Biochemist: A tryptophan sits on a strand of this site, with loop leucines for company. It belongs to our target, an AlpA family transcriptional regulator from Frankiaceae, or possibly one domain of it.

The target sequence is: MDELPLLVGSGDIARALGVTRQAVDHRLRSDPAAPAAAGVVNRTSAWNGTRIWWREDVDRWLNLEPDRWHRLLASTVRGG

The starting nanobody is: QWQLVESGGGLVQAGGSLRLSCTASGFIVSNNAMAWYRQTAGNEREWVAFIIGDKPLRYAKSVKGRFTISRDNAKNTVYLQMNSLKPEDTAVYYCATIASDLDDDDIIAYWGQGTPVTVSS

Computed backbone of the complex, before any changes:
């Protein structure tokens, strides 16, 4: 099992930083050093989807420690 | 309801090749991030390869140059071509789609049932 996610969303980043998703979204758009999105997921005909980022790019950008992610992963992991 | 069905696993001699397939239903593979993971007994699943839209492909260091991930949008299927197989590639291989939770944009994974691959020396 990969304990650390390779991909994160703005909600994951917000919880890791202890701030709102809106604050993270603002920083991702306004900070010239912010990482580019890795791509988009959940795209449908009615929904443009949600941006995702490589965790390592976010770690580099925000200087985050791995244990900030482990707590969030345990609460949000799903699968069949 | 989202489903992923892997196939193509089996027994192969070292140096051989296998192609794994993962057919999705309930979503379109090109609209999501798709990945292959693998798991050996007693260990956590480890990342192998990712394909996301038209972005560059990504591979784990241990498989780069030997494995290739690809996508056939007409068949809604993702492949993992595994060449130059080694005994340490023996694992159950899982297809995954990576999505976000709609309420909070947290990343979650949906997994297939896995397809076992055994590489004999």
């Amino acid at each position: 099992m990969d304990e650390l996610p390779l991909l994160v969303g703005s909600g994951d980043i917000a919880r890791a930083l202890g701030v709102t998703r809106q604050a993270v979204d603002h920083r991702l758009r306004s900070d010239p050093a912010a990482p580019a999105a890795a791509g988009v997921v959940n795209r449908t005909s009615a929904w443009n989807g949600t941006r995702i980022w490589w965790r390592e790019d976010v770690d580099r950008w925000l200087n985050l420690e791995p244990d900030r992610w482990h707590r969030l992963l345990a609460s949000t992991v799903r699968g069949g | 309801q989202w489903q992923l069905v892997e196939s193509g696993g089996g027994l192969v001699q070292a140096g051989g090749s296998l192609r794994l397939s993962c057919t999705a239903s309930g979503f379109i593979v090109s609209n999501n991030a798709m990945a292959w993971y693998r798991q050996t007994a007693g260990n956590e699943r480890e990342w192998v390869a990712f394909i996301i839209g038209d972005k560059p492909l990504r591979y784990a260091k241990s498989v780069k140059g030997r494995f290739t991930i690809s996508r056939d949008n007409a068949k809604n299927t993702v492949y993992l071509q595994m060449n130059s197989l080694k005994p340490e590639d023996t694992a159950v291989y899982y297809c995954a789609t990576i999505a976000s939770d709609l309420d909070d944009d947290d990343i979650i994974a949906y997994w297939g049932q896995g397809t076992p691959v055994t590489v004999s020396s």

How should I read the comparisons?

Structural biologist: Every structure and binding effect here is predicted, and none is measured. Numbering runs sequentially along each chain, without an antibody scheme. Each trial modifies the incumbent, the best design so far, and is judged against it.

Biochemist: What does p.Ile107Trp do in the binder's CDR3?

Structural biologist: Predicted binding is weaker, so isoleucine stays. It rests against target Val8, Gly9 and Ile52, whereas the tryptophan variant cannot be placed reliably. The indole is probably too bulky for that space.

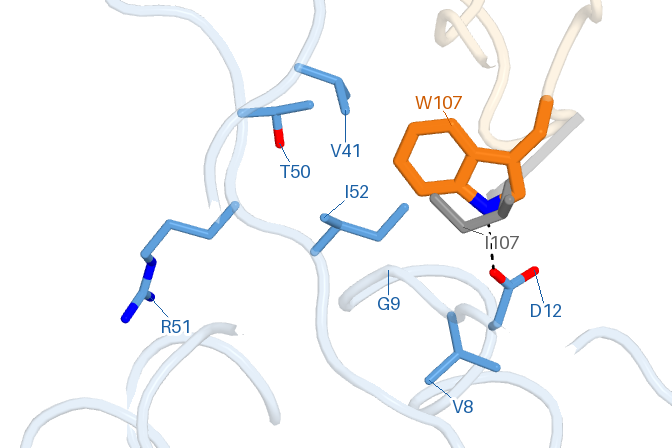
Substitution p.Ile107Trp, with the old side chain gray, the new one orange, and target residues including Val8, Gly9 and Ile52 blue. The close-ups each come from a single predicted structure, whose polar contacts are dashed; the discussion ignores those that don't recur across predictions.

Biochemist: And next door, p.Asp106Tyr?

Structural biologist: Predicted binding is stronger, and this becomes the incumbent. Aspartate forms a salt bridge with target Arg15 but lies near the like-charged Asp12. Tyrosine lies against both and against target Gly11, while binder Asp105 gains hydrogen bonds to target Ser10 and Gly11. A longer side chain may cover this helix better.

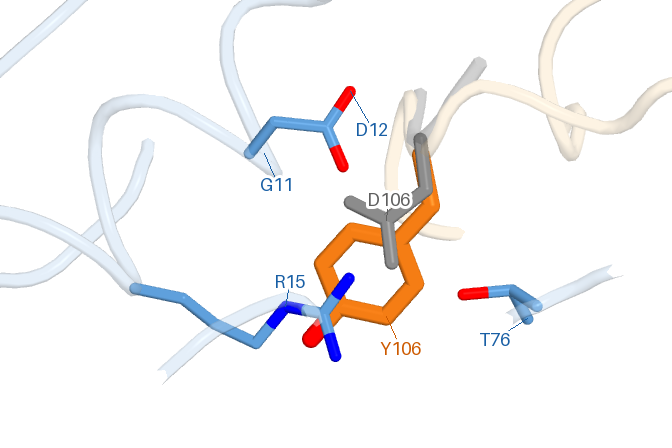
Substitution p.Asp106Tyr beside target Gly11, Asp12 and Arg15.

Biochemist: How does p.Ile107Asp fare?

Structural biologist: It greatly reduces predicted binding. Isoleucine touches target Val8 and Ile52, and its backbone hydrogen-bonds to target Asp12. With aspartate, no dependable arrangement emerges, plausibly because burying a charge among hydrocarbon side chains is costly.

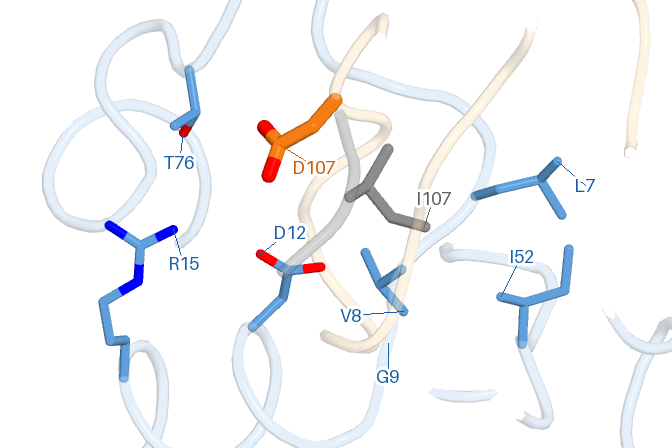
Variant p.Ile107Asp laid onto the earlier design's pose, near target Val8, Asp12 and Ile52.

Biochemist: What about p.Asn31Trp, p.Ala33Trp and p.Asp104Trp together?

Structural biologist: Predicted binding is reduced. In CDR1, binder Trp33 reaches widely across target Leu7, Val41, Trp54 and their neighbours, where alanine makes little contact. But binder Trp31 trades asparagine's hydrogen bonds with target Asn42 and Arg43 for contact with Thr44 and Ser45. Binder position 104 remains peripheral. The lost bonds may outweigh the added packing, though no single substitution can be blamed.

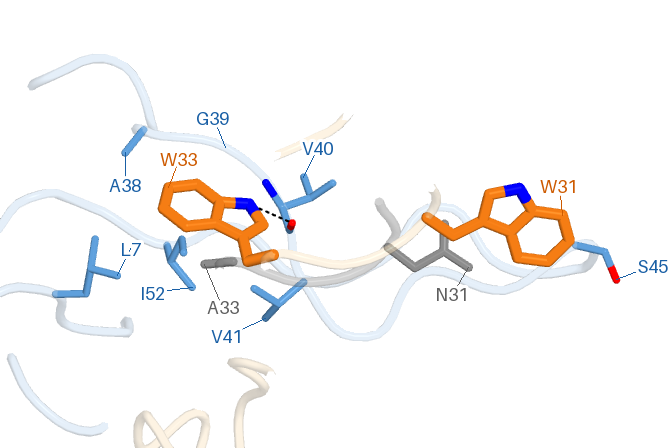
Substitutions p.Ala33Trp and p.Asn31Trp with target Leu7, Val41 and Ser45.

Biochemist: And the combination of p.Asn32Met, p.Ala33Tyr and p.Ile107Lys?

Structural biologist: Predicted binding is far weaker. In the incumbent, binder Asn32 hydrogen-bonds to the backbone of target Asn42, which methionine's side chain is ill suited to do. Lysine also brings charge to a hydrophobic spot. These are only suspects, since the variant's placement is uncertain.

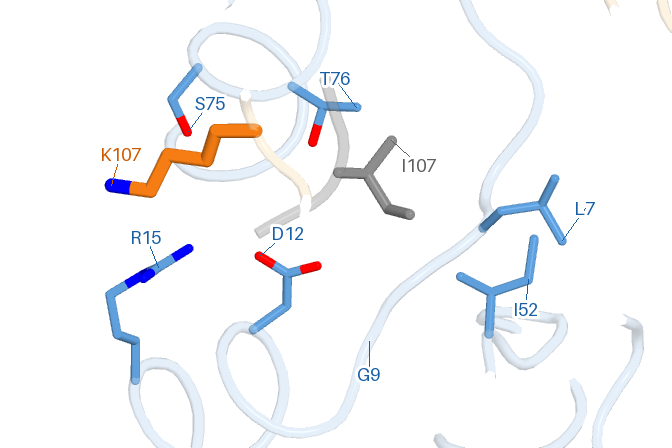
Substitution p.Ile107Lys near target Leu7, Asp12 and Arg15.

Biochemist: What comes of p.Phe50Arg, p.Asp105Ile and p.Tyr110Asp?

Structural biologist: A large reduction in predicted binding, with no trustworthy model of the complex. Beforehand, binder Phe50 covers target Leu6, Leu7 and Trp54, binder Asp105 pairs with target Arg21, and binder Tyr110 has no consistent partner. Both hydrophobic and polar contacts are at stake, and this trial cannot separate them.

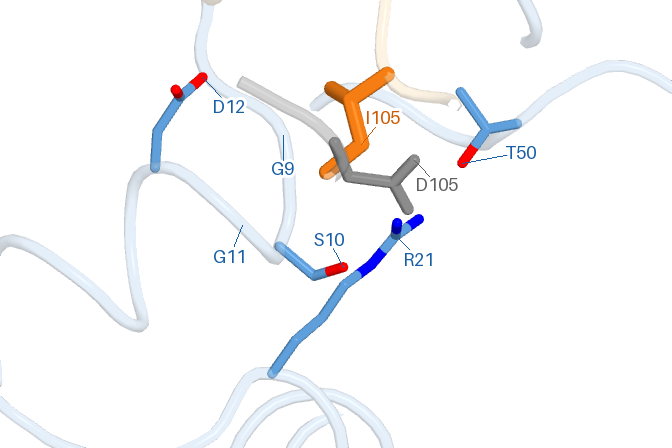
Substitution p.Asp105Ile near target Ser10, Gly11 and Arg21.

Biochemist: What does p.Asn31Glu do?

Structural biologist: Predicted binding is much weaker. Asparagine bonds backbone to backbone with target Asn42 and Arg43, and its side chain also bonds to the Arg43 backbone. The glutamate variant finds no convincing position. Despite the nearby arginine, this loop seems to need a short amide, which can donate a hydrogen bond where a carboxylate cannot.

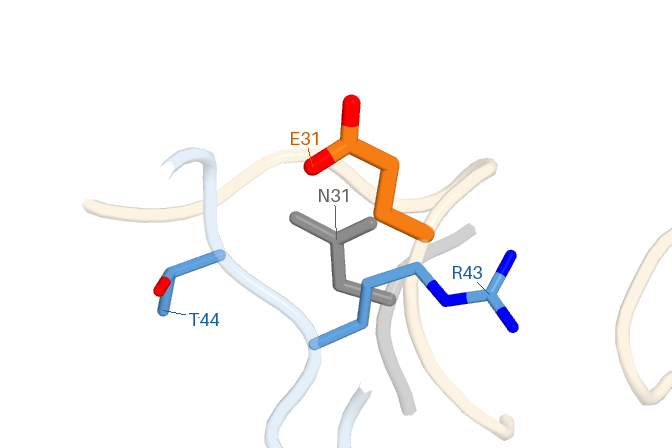
Substitution p.Asn31Glu beside target Arg43 and Thr44.

Biochemist: How about p.Ser100Val in CDR3?

Structural biologist: It improves predicted binding and is carried forward. Serine's side-chain hydrogen bond to target Asn42 goes, but the backbone bond survives, and valine settles against target Val41 and Thr50. Its branched hydrocarbon probably suits those strand residues better than a hydroxyl does.

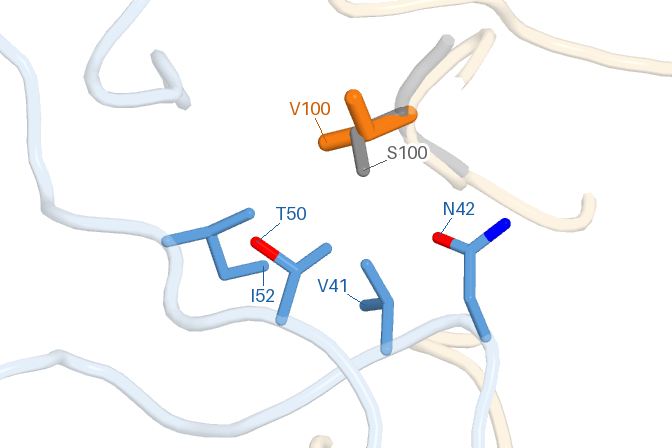
Substitution p.Ser100Val with target Val41, Asn42 and Thr50.

Biochemist: And p.Arg58Trp in CDR2?

Structural biologist: Here predicted binding is weaker. Arginine leans on target Trp54 and forms a salt bridge with Glu56. Tryptophan keeps the first contact and adds target Leu6, which apparently does not repay the lost charge pair.

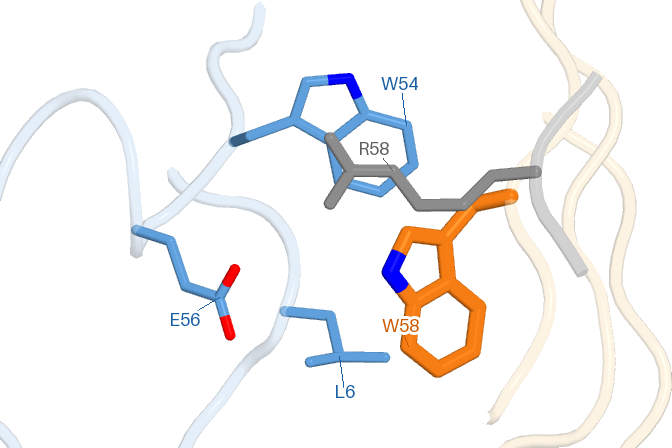
Substitution p.Arg58Trp with target Leu6, Trp54 and Glu56.

Biochemist: What happens with p.Asp105Gly?

Structural biologist: Predicted binding is essentially unchanged, so the incumbent stands. The salt bridge to target Arg21 and a backbone bond to Arg15 disappear. In exchange, glycine bonds backbone to backbone with target Gly11, and the backbone of binder Leu102 picks up Arg21. The trade looks even.

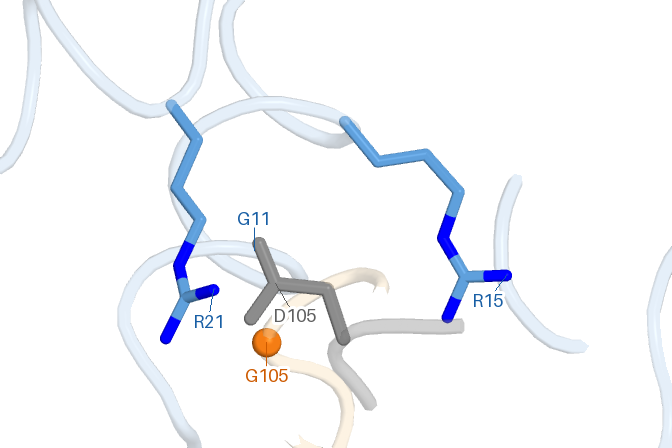
Substitution p.Asp105Gly near target Gly11, Arg15 and Arg21.

Biochemist: And with p.Phe50Leu?

Structural biologist: Predicted binding holds about level, and phenylalanine stays. Leucine reaches the same target residues, Leu6, Leu7 and Trp54, suggesting that this hydrophobic patch does not require an aromatic partner.

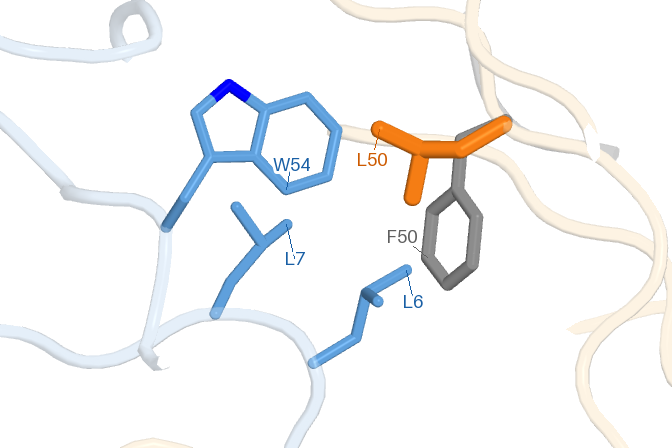
Substitution p.Phe50Leu against target Leu6, Leu7 and Trp54.

Biochemist: What about p.Ile52Gln in the binder?

Structural biologist: That reduces predicted binding. Isoleucine spans target Leu7, Ala38, Gly39 and Trp54. Glutamine touches target Gly39 and Val40 and hydrogen-bonds to the latter's backbone, while binder Phe50 loses target Leu6. The polar bond seems a poor replacement for hydrophobic coverage.

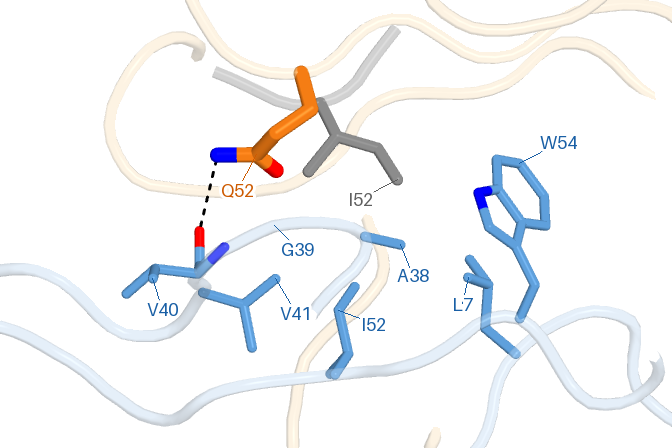
Substitution p.Ile52Gln with target Leu7, Gly39, Val40 and Trp54.

Biochemist: How do p.Asp104Thr, p.Asp105Gly and p.Ala109Tyr fare together?

Structural biologist: Predicted binding is stronger, and all three enter the incumbent. Binder position 104 only grazes the target before and after, and Gly105 again bonds to target Gly11. At binder position 109, backbone pairing shifts from target Arg78 and Gly79 to Val77. Binder Ile107 also gains contact with target Ile52. Since the glycine alone is neutral, the gain presumably involves the other substitutions or the combination, but none can be singled out.

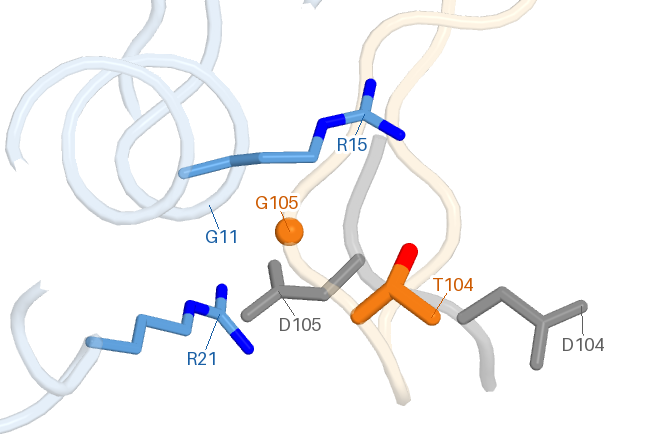
Substitutions p.Asp105Gly and p.Asp104Thr near target Gly11, Arg15 and Arg21.

Biochemist: What does p.Ala33Tyr do on its own?

Structural biologist: Predicted binding is sharply reduced. Alanine just brushes target Val41 and Ile52. Tyrosine reaches target Leu7, but binder Asn31 loses its hydrogen bonds to target Asn42 and Arg43. The ring probably pushes CDR1 away from that loop.

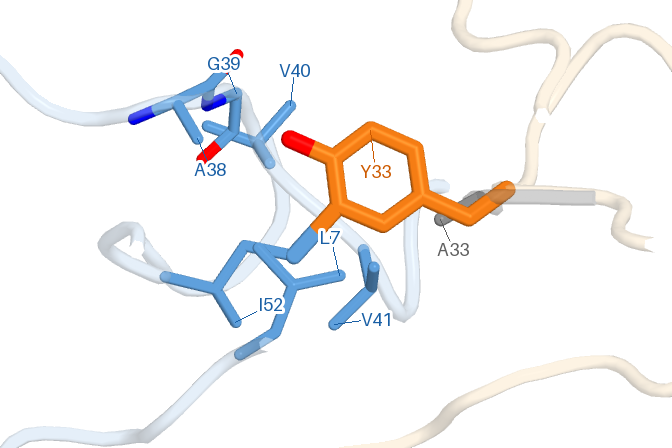
Substitution p.Ala33Tyr among target Leu7, Val41 and Ile52.

Biochemist: And p.Phe50Ser with p.Val100Leu and p.Tyr110Arg?

Structural biologist: Together they weaken predicted binding. Serine gives up target Leu6 and Leu7 and scarcely reaches Trp54. Leucine keeps target Thr50 and the backbone bond to Asn42 but loses Val41. Arginine, replacing a marginal tyrosine, finds no lasting partner. Thinner hydrophobic packing is a likely cause, although the effects are not isolated.

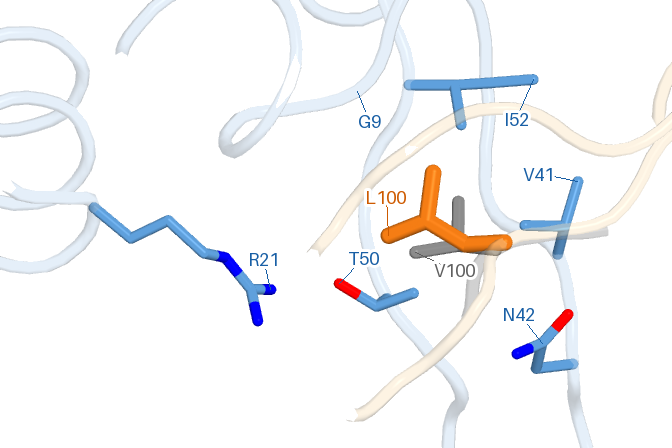
Substitution p.Val100Leu near target Val41, Asn42 and Thr50.

Biochemist: How does p.Tyr106Glu compare?

Structural biologist: Predicted binding is about the same, so tyrosine remains. Glutamate still lies against target Gly11 and Asp12, and forms a salt bridge with Arg15. It sits near a like charge, just as the starting aspartate does, so reach and packing probably matter more here than removing the negative charge.

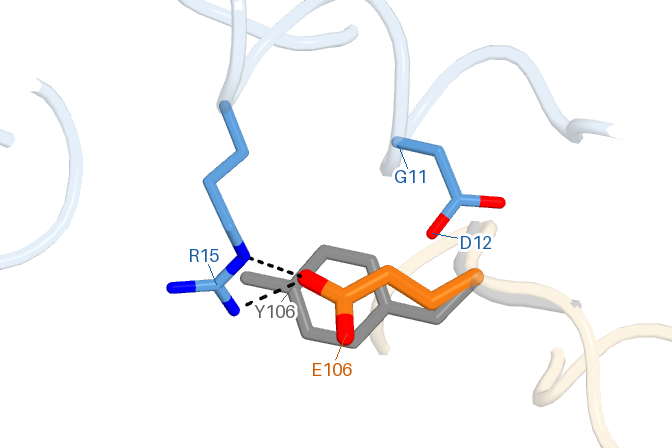
Substitution p.Tyr106Glu beside target Gly11, Asp12 and Arg15.

Biochemist: What about p.Phe50Val?

Structural biologist: It leaves predicted binding roughly unchanged and is not kept. Valine retains target Leu6 and Trp54 but misses Leu7. Binder Ile52 picks up that leucine, which may compensate.

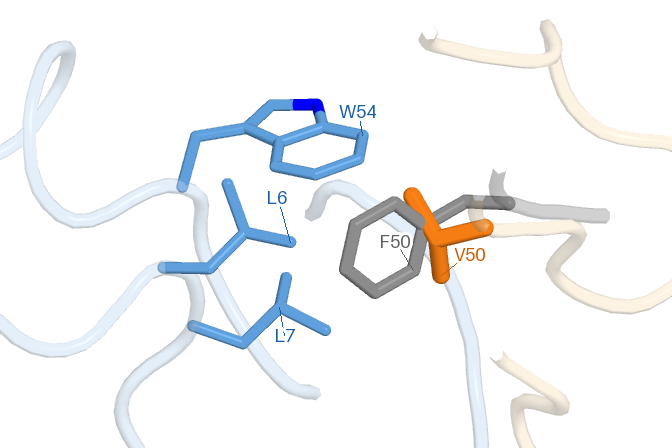
Substitution p.Phe50Val with target Leu6, Leu7 and Trp54.

Biochemist: And p.Tyr110Phe?

Structural biologist: Predicted binding hardly moves, and the incumbent stays. Tyrosine only skims target Val77 and Gly80, and phenylalanine makes no persistent contact, so the hydroxyl appears to contribute little.

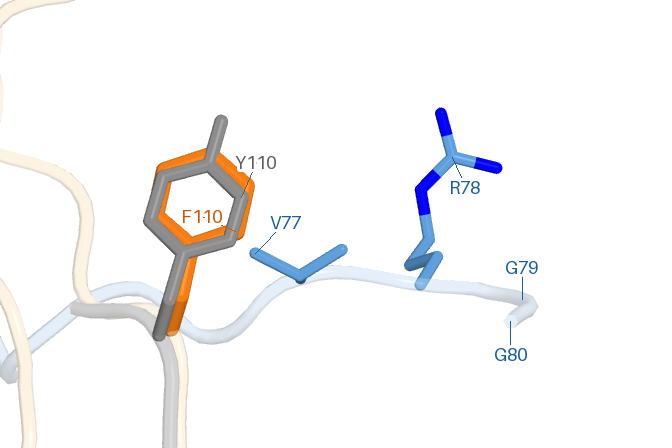
Substitution p.Tyr110Phe near target Val77, Arg78, Gly79 and Gly80.

Biochemist: What is the effect of p.Ala33Ile?

Structural biologist: Predicted binding is weaker. Isoleucine presses against target Leu7, Val41 and Ile52, well beyond alanine's light touch, and CDR3 gains contacts with target Arg78. However, binder Ile52 loses target Trp54, and binder Lys55 loses target Gly39. These mixed changes do not clearly explain the result, though added bulk may displace CDR2.

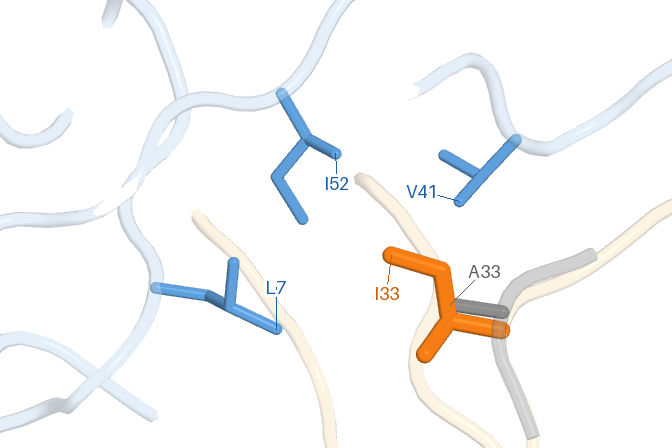
Substitution p.Ala33Ile against target Leu7, Val41 and Ile52.

Biochemist: Which design ranks highest overall?

Structural biologist: The one carrying p.Ser100Val, p.Asp104Thr, p.Asp105Gly, p.Asp106Tyr and p.Ala109Tyr. Its predicted binding is far stronger than the starting nanobody's, and its interface is modelled with confidence.

Its sequence is: QWQLVESGGGLVQAGGSLRLSCTASGFIVSNNAMAWYRQTAGNEREWVAFIIGDKPLRYAKSVKGRFTISRDNAKNTVYLQMNSLKPEDTAVYYCATIAVDLDTGYIIYYWGQGTPVTVSS

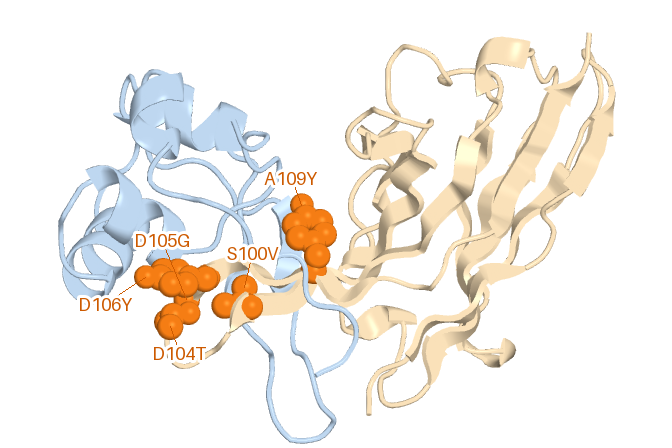
The whole final complex, with the target pale blue, the binder pale orange, and side chains that differ from the start as orange spheres.

Biochemist: So what does this target want from a binder?

Structural biologist: The predictions favor well-fitted hydrophobic side chains supported by specific polar contacts. In CDR3, that means Ile107 against target Leu7, Val8 and Ile52, and Val100 against target Val41 and Thr50. The patch around target Trp54 prefers nonpolar partners: isoleucine at binder position 52, and phenylalanine, leucine or valine at 50.

For polar support, they favor binder Asn31 on the backbone of target Asn42 and Arg43, and binder Arg58 paired with target Glu56. Binder position 106 does better with enough length to lie along the helix, as tyrosine or glutamate. Binder Thr104, Gly105 and Tyr109 are favored as a set, while the salt bridge from 105 and the hydroxyl at 110 appear dispensable.

They argue against charge or a bulky ring at binder position 107, glutamate at 31, glutamine at 52 and tryptophan at 58. Binder position 33 is best left small, because larger side chains there gain contacts of their own while neighbouring residues lose theirs.